Q: The binder covers a surface of a bacterial DUF2384 domain-containing protein where hydrophobic side chains lie among charged helix and loop residues.

The target's sequence is MDVSEKGKASREEVFRRAEEIFEDQTTAWLNSPIPALGGQIPAELLGTPEGIELVLKILGRIEYGVYS

The starting binder, an 87-residue minibinder, is GKKEKEAKKILLQLLQWASASEGDLHEVLKELLEKMAKKNGVDVDVDTLTNKEIIHAIRKIIKEHNVDAEELQKDMMEAMAEVAKRR

The two are predicted to dock like this:
């Protein structure tokens, strides 16, 4: 990963939170098209701060789980 | 094993789909865990758990009680229907 230390720390947060939810399926989730992201693949979004923030938001939705 | 991996894939698909949905993921997960726990003799109070804790408990039941993908798919569909019926 060739991104700055700030980007590295933010991507590490993505992996940490995803691993807490998905465990051994973390890589599979990160590399799957996700409907909440319009079919985009989370791992492909981690190159920008905006993409990282979107992925973290989706992880929060899953962790918290309330939409109603 | 392979059967556990297939069943966990069904759970992963639910989480991928539901994250985009206006549906109530927490309620569906609670209903699913309740069904699986009762079928397998697991003692759990679903109303005390976060989504993360429920997801982990479901995975544990899949592994420890050899839940297969077809059974999980059926339970998941029934849980979704039960939650929809209450609304």
């Amino acid at each position: 990963m060739d991104v700055s230390e700030k980007g590295k720390a933010s991507r590490e947060e993505v992996f940490r939170r995803a691993e807490e939810i998905f465990e051994d399926q973390t890589t599979a989730w990160l590399n799957s098209p996700i409907p909440a992201l319009g079919g985009q693949i989370p791992a492909e979004l981690l190159g920008t701060p905006e993409g990282i923030e979107l992925v973290l938001k989706i992880l929060g939705r899953i962790e918290y789980g309330v939409y109603s | 094993g392979k059967k556990e991996k297939e069943a966990k894939k069904i759970l992963l698909q639910l989480l991928q789909w539901a994250s985009a949905s206006e549906g109530d993921l927490h309620e569906v997960l609670k209903e699913l865990l309740e069904k699986m726990a009762k079928k397998n003799g697991v003692d759990v109070d679903v109303d005390t758990l976060t989504n993360k804790e429920i997801i982990h408990a479901i995975r544990k039941i899949i592994k420890e009680h050899n839940v297969d993908a077809e059974e999980l798919q059926k339970d998941m569909m029934e849980a979704m229907a039960e939650v929809a019926k209450r609304r």

How do they meet?

A: The structures and binding outcomes here are all computed, not measured. The binder's first helix lies against target Phe22, Trp29 and the loop from Ser32 to Ala36. Its second touches target Ile62, and its third reaches Glu20, Ile21 and Glu63. Each design is compared with the best so far, the reference, initially this starting binder.

Q: How does R59F affect the bound state?

A: Its predicted stability is about the same, so the reference stays. In the binder's third helix, Arg59 hydrogen-bonds to the backbone of target Ile21 and rests against Phe22. Phenylalanine keeps only the packing, suggesting that this bond is dispensable.

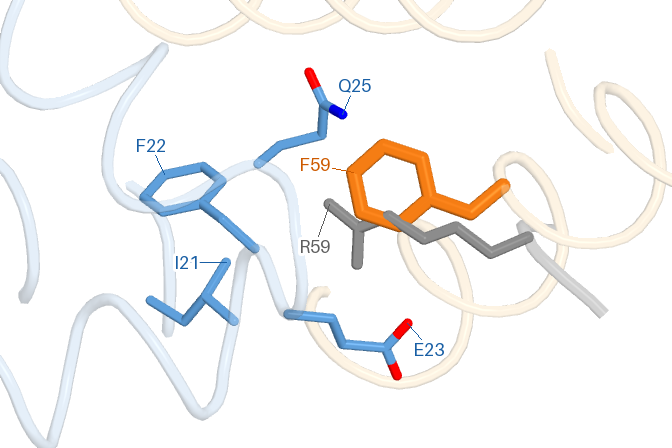
R59F beside target Ile21, Phe22, Glu23 and Gln25, with the old side chain gray, the new one orange and target residues blue. Dashes in these pictures mark polar contacts in a single prediction; some don't hold up in repeat predictions, and the text doesn't count them.

Q: After N51F and R87K, is binding more or less avid?

A: Less avid, the prediction suggests, and neither edit is kept. Binder Asn51 hydrogen-bonds to the backbone of target Ile62, which a phenylalanine side chain cannot do, while Arg87 has no lasting contact. That makes N51F the likelier cause, but the variant cannot be placed reliably.

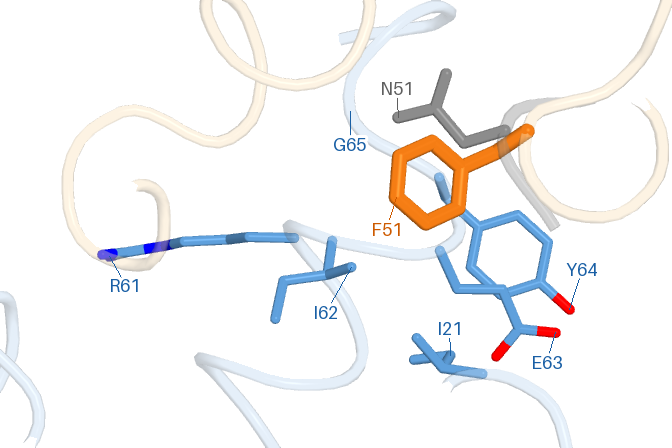
N51F near target Ile21, Ile62 and Glu63.

Q: Does the A20G design hold on more tightly?

A: Seemingly not; its predicted grip is similar, and the reference stands. Binder Ala20 sits against target Pro35 and Ala36, whereas glycine only grazes Ala36 and Arg61. The methyl group apparently contributes little.

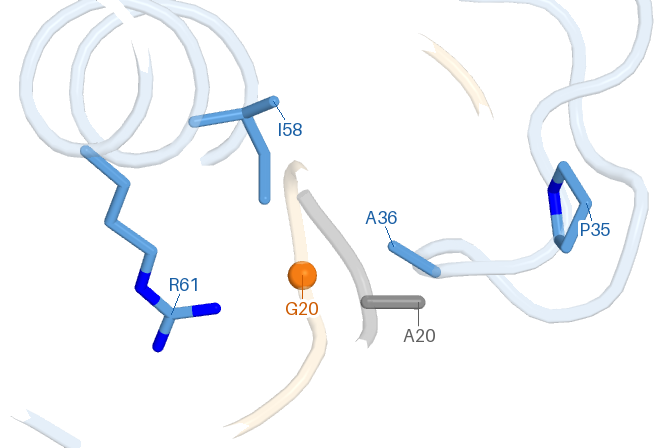
A20G near target Pro35, Ala36 and Arg61.

Q: What do K8M, L25A, N51Y and H56F do to the bound state?

A: They greatly destabilise it in the prediction and are dropped. They remove binder Lys8's salt bridge to target Asp24, shorten Leu25 beside target Ile62, and replace Asn51 and His56, both bonded to target backbone. No dependable arrangement emerges, and the blame cannot be divided.

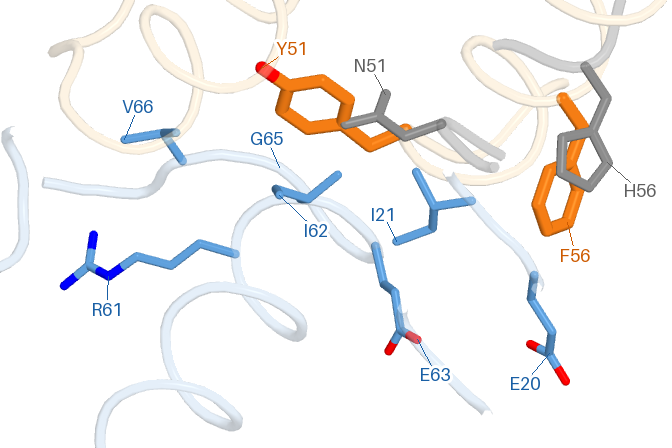
N51Y and H56F near target Glu20, Ile21, Ile62 and Glu63.

Q: Is binding more or less avid with I55W?

A: Less avid, as modelled, so the reference stays. Binder Ile55 just brushes target Ile21 and Ile62. Tryptophan may be too bulky for that space, though its position is uncertain.

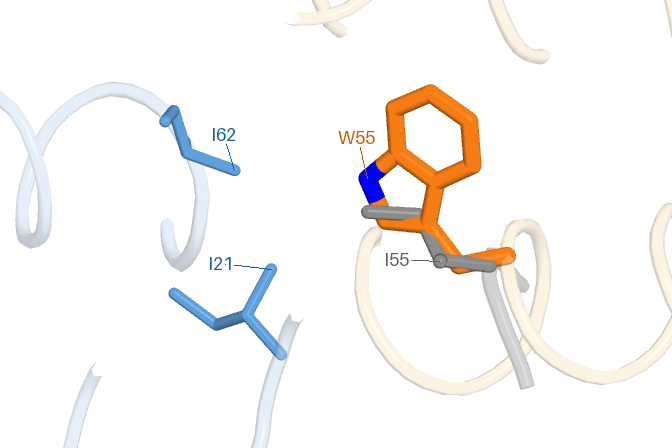
I55W beside target Ile21 and Ile62.

Q: Does the design with K8M, Q16N, D24L and R59M hold on more tightly?

A: Yes, its predicted grip tightens, and it becomes the reference. Binder Gln16 hydrogen-bonds to target Ser32; the shorter Asn16 bonds to Trp29 and the backbone of Ser32 and Pro33, still touching Ile34. Its amide seems well matched to this loop.

Binder Met8 keeps its packing on target Gln25 but loses the salt bridge to Asp24, which binder Lys63 now engages. Binder Leu24 makes no lasting contact, and Met59 only light ones. No edit can be credited alone.

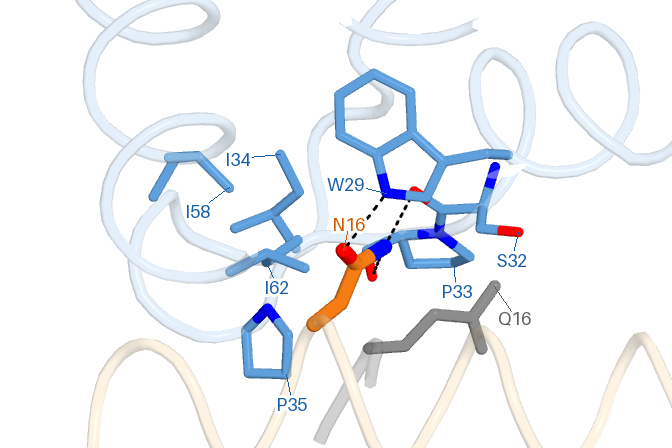
Q16N beside target Trp29, Ser32, Pro33 and Ile34.

Q: How does the bound state respond to N16S and G23S?

A: It is predicted to be destabilised, so both are dropped. Binder Ser16 keeps the bond to target Trp29 but loses those to the loop backbone, while binder Ser23 only skims target Gly65. The lost bonds are a plausible, unisolated cause.

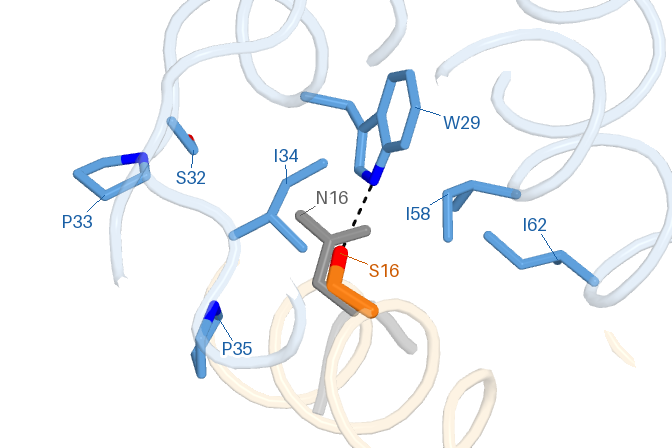
N16S beside target Trp29, Ser32, Pro33 and Ile34.

Q: After E22A, L25Q, H26Y and K52E, is binding more or less avid?

A: Far less avid, by prediction, and none is kept. Binder Glu22 and His26 have little contact to lose. However, L25Q puts a polar group by target Ile62, and K52E reverses a charge paired with target Glu63. Either could hurt, but there is no trustworthy structure to check.

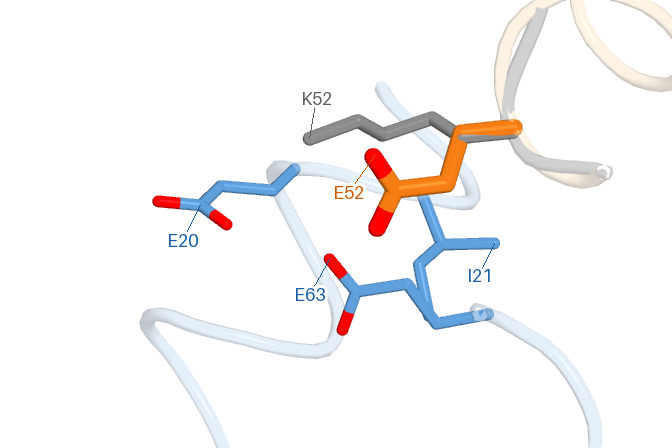
K52E near target Glu20, Ile21 and Glu63, with the variant laid onto the earlier design's pose.

Q: Does the L15F design hold on more tightly?

A: Seemingly not; its modelled grip loosens, and the reference stays. In the binder's first helix, Leu15 lies against target Phe22, and phenylalanine reaches Ile62 as well. The contacts do not explain the loss, though the ring may fit awkwardly.

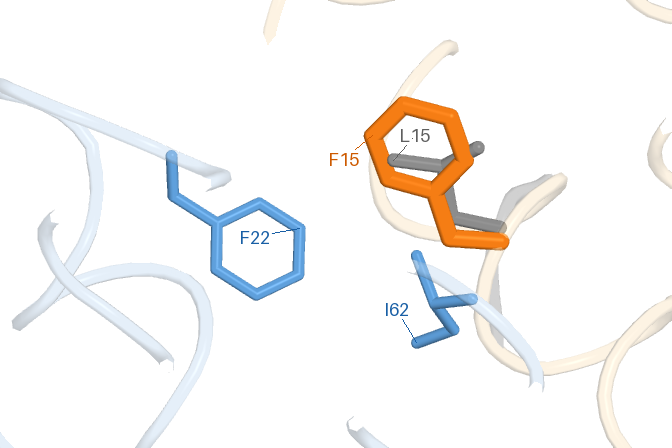
L15F beside target Phe22 and Ile62.

Q: What does L15I do to the bound state?

A: It is predicted to stabilise it greatly, giving a new reference. Binder Ile15 keeps leucine's contact with target Phe22 and adds Ile62, while binder Lys52 and Met59 gain packing on target Glu20 and Glu23. Phenylalanine at 15 touches the same residues, so isoleucine's compact, branched shape is probably what matters.

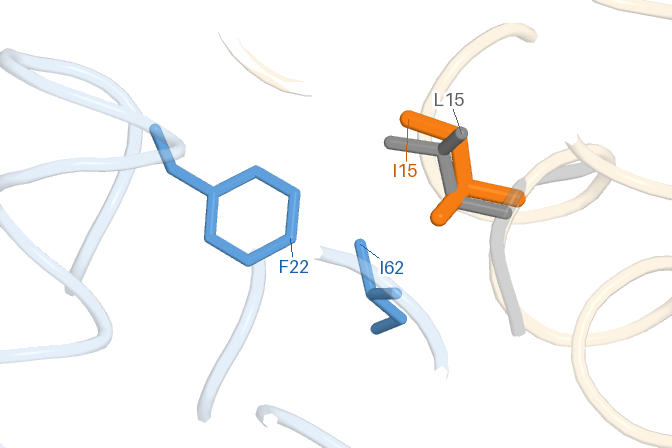
L15I beside target Phe22 and Ile62.

Q: With E22P and G23L, is binding more or less avid?

A: Less avid, the prediction indicates, so neither is kept. In this binder loop, Glu22 now rests on target Val66. Proline adds Arg61 and Gly65, and binder Leu23 presses on Val66 where glycine hardly touches it. The added contacts do not account for the decline; the loop may need its flexibility.

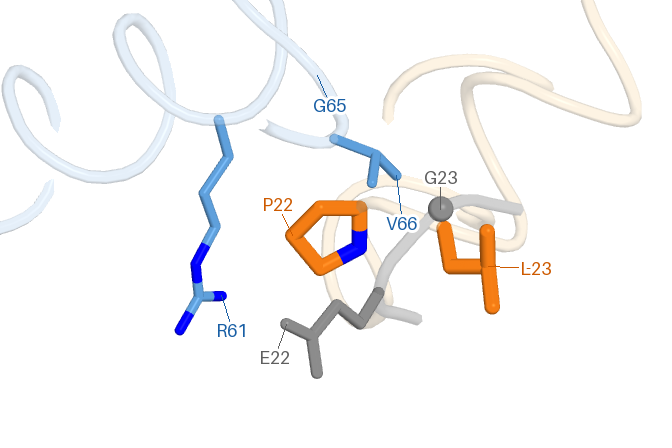
E22P and G23L near target Arg61, Gly65 and Val66.

Q: Does the design with M8L and E22P hold on more tightly?

A: No, its predicted grip loosens, and the reference stands. Binder Leu8 touches target Gln25 as methionine does, while Pro22 exchanges target Val66 for Arg61 and Gly65. Proline features in both weakened designs, making it suspect, though it is not tested alone.

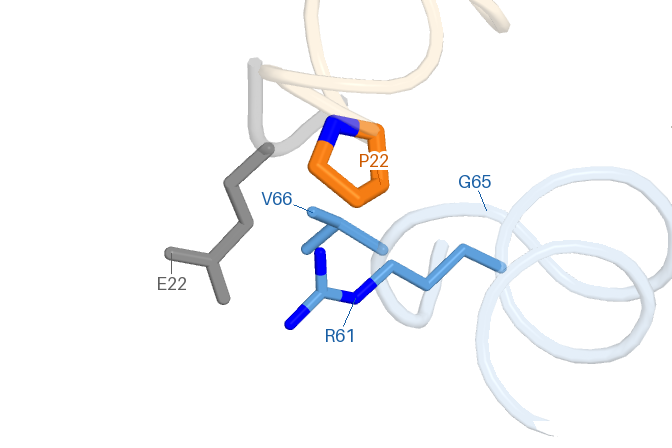
E22P near target Arg61, Gly65 and Val66.

Q: How does M59F affect the bound state?

A: It is essentially unaltered in the prediction, so methionine stays. Binder Met59 lies against target Phe22, Glu23 and Gln25, and phenylalanine keeps all but Glu23. As with R59F, a ring here seems tolerated without being useful.

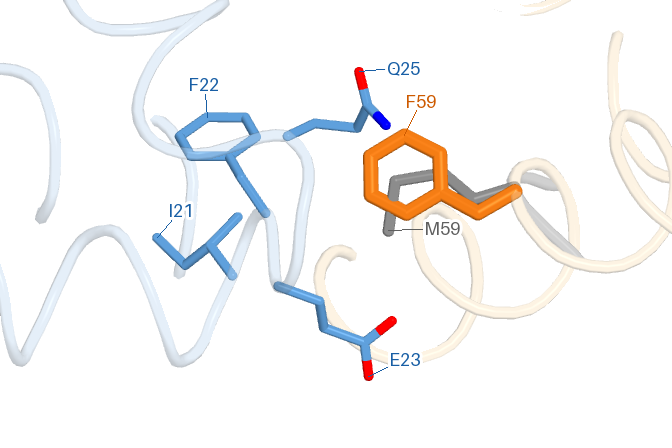
M59F beside target Phe22, Glu23 and Gln25.

Q: After L12E, L25F, H56K and M59Q, is binding more or less avid?

A: Much less avid, as computed, and all are dropped. Binder Leu12 nestles against target Phe22, Ala28 and Trp29; glutamate loses Ala28 and puts a charge among the rings, which is probably costly.

Binder Phe25 adds target Arg61 to its Ile62 contact. Binder Lys56 gains a salt bridge to target Glu23 but loses histidine's bond to the Ile21 backbone, which binder Gln59 bonds to in place of methionine's packing. These effects cannot be separated.

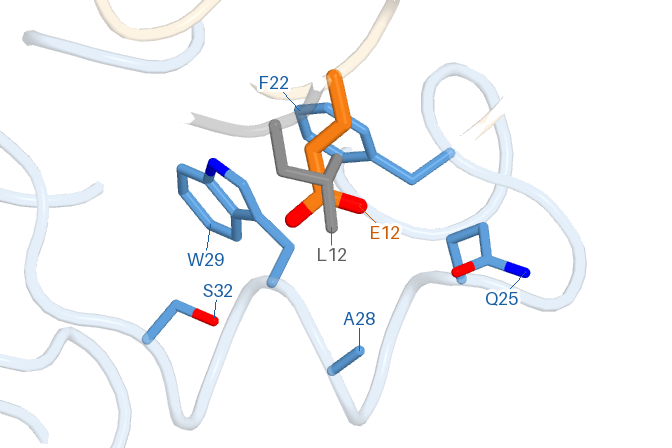
L12E beside target Phe22, Ala28 and Trp29.

Q: Does the E4P design hold on more tightly?

A: Seemingly not; the predicted grip is similar, and the reference stays. Binder Glu4 sits near the like charge of target Asp24, and proline has no lasting contact. Any repulsion at this edge appears minor.

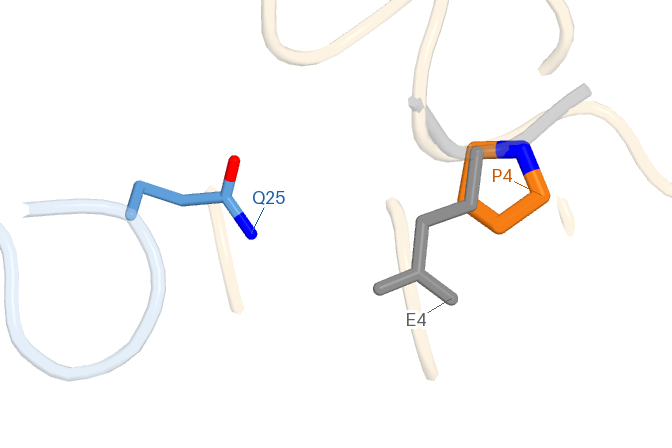
E4P near target Gln25.

Q: What do L12G and N16Q do to the bound state?

A: They are predicted to destabilise it greatly and are dropped. Binder Gly12 loses leucine's packing, only grazing target Trp29, and glycine also tends to weaken helices. Binder Gln16 bonds to the backbone of target Trp29 and Ser32 but loses Pro33. Both edits may contribute.

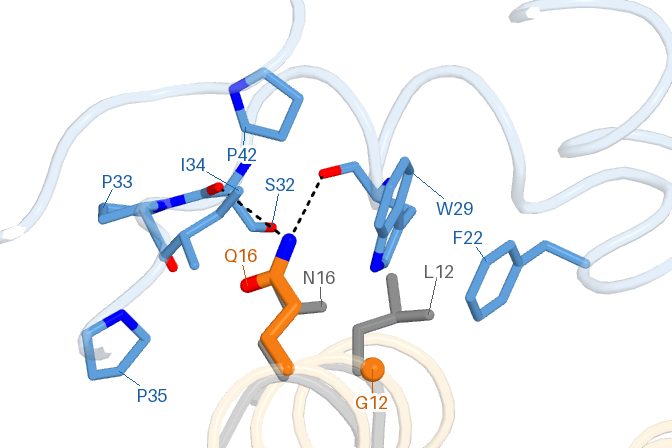
N16Q and L12G near target Phe22, Trp29, Ser32, Pro33 and Ile34.

Q: With M8Q, N51S, M59L and K63R, is binding more or less avid?

A: Far less avid, the prediction says, so none is kept. Binder Ser51 loses asparagine's bond to the backbone of target Ile62, and Leu59 retains only target Phe22. Binder Gln8 adds a hydrogen bond to target Gln25, and Arg63 preserves the salt bridge to Asp24. The losses at 51 and 59 are plausible causes, but neither is isolated.

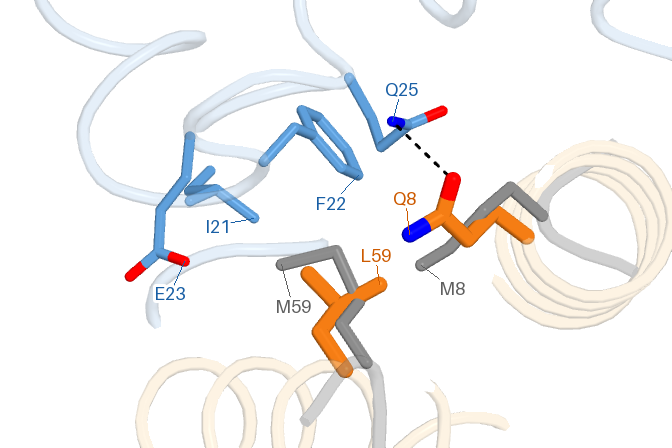
M59L and M8Q near target Phe22, Glu23 and Gln25.

Q: Does the design with S19I and K52R hold on more tightly?

A: Yes, its predicted grip tightens, and it becomes the reference. Binder Ser19 scarcely reaches target Arg61 and Ile62; isoleucine packs against both, with a backbone hydrogen bond to Arg61. Binder Lys52 forms a salt bridge with target Glu63, whereas arginine's broad charged group also pairs with Glu20. Either edit may help, even though binder residue 52 stops packing on target Ile21 and binder Ile15 on Phe22.

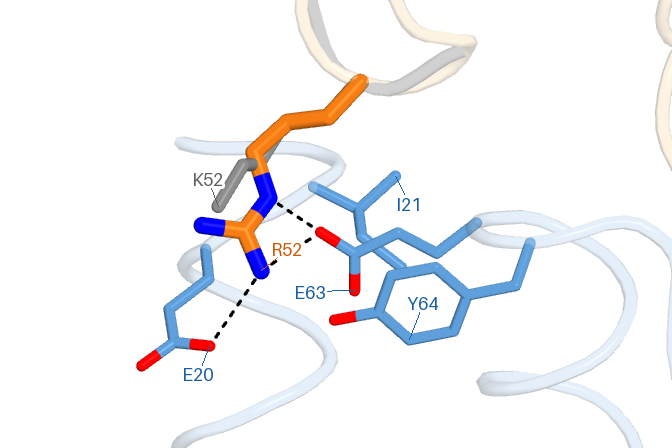
K52R beside target Glu20, Ile21 and Glu63.

Q: Which design is best overall?

A: This one, carrying K8M, L15I, Q16N, S19I, D24L, K52R and R59M. It is predicted to bind far better than the start, with a confidently modelled interface.

Its sequence is GKKEKEAMKILLQLINWAIASEGLLHEVLKELLEKMAKKNGVDVDVDTLTNREIIHAIMKIIKEHNVDAEELQKDMMEAMAEVAKRR

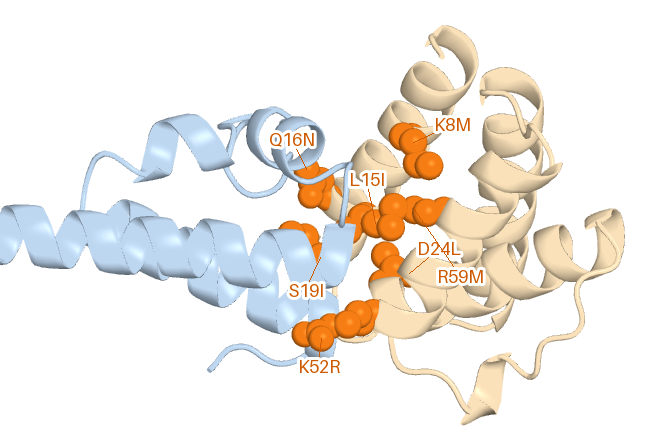
The final complex, with the target pale blue, the binder pale orange and side chains that differ from the start as orange spheres.

Q: What does this target want from a binder?

A: The predictions favor well-fitted aliphatic side chains on its hydrophobic patch: binder Leu12 against target Phe22 and Trp29, and binder Ile15, Ile19 and Leu25 around target Ile62. Around that patch, they favor hydrogen bonds to target backbone from binder Asn16, Asn51 and His56, and positive charges at binder 52 and 63 facing target Glu20, Glu63 and Asp24. The evidence is clearest for Ile15, since most other preferences come from combined edits.

Binder positions 4, 20 and 59 tolerate some change. The predictions disfavor phenylalanine at 15 and tryptophan at 55 and, less certainly, glycine or glutamate at 12, proline at 22, a negative charge at 52, and replacing Leu25 or Asn51.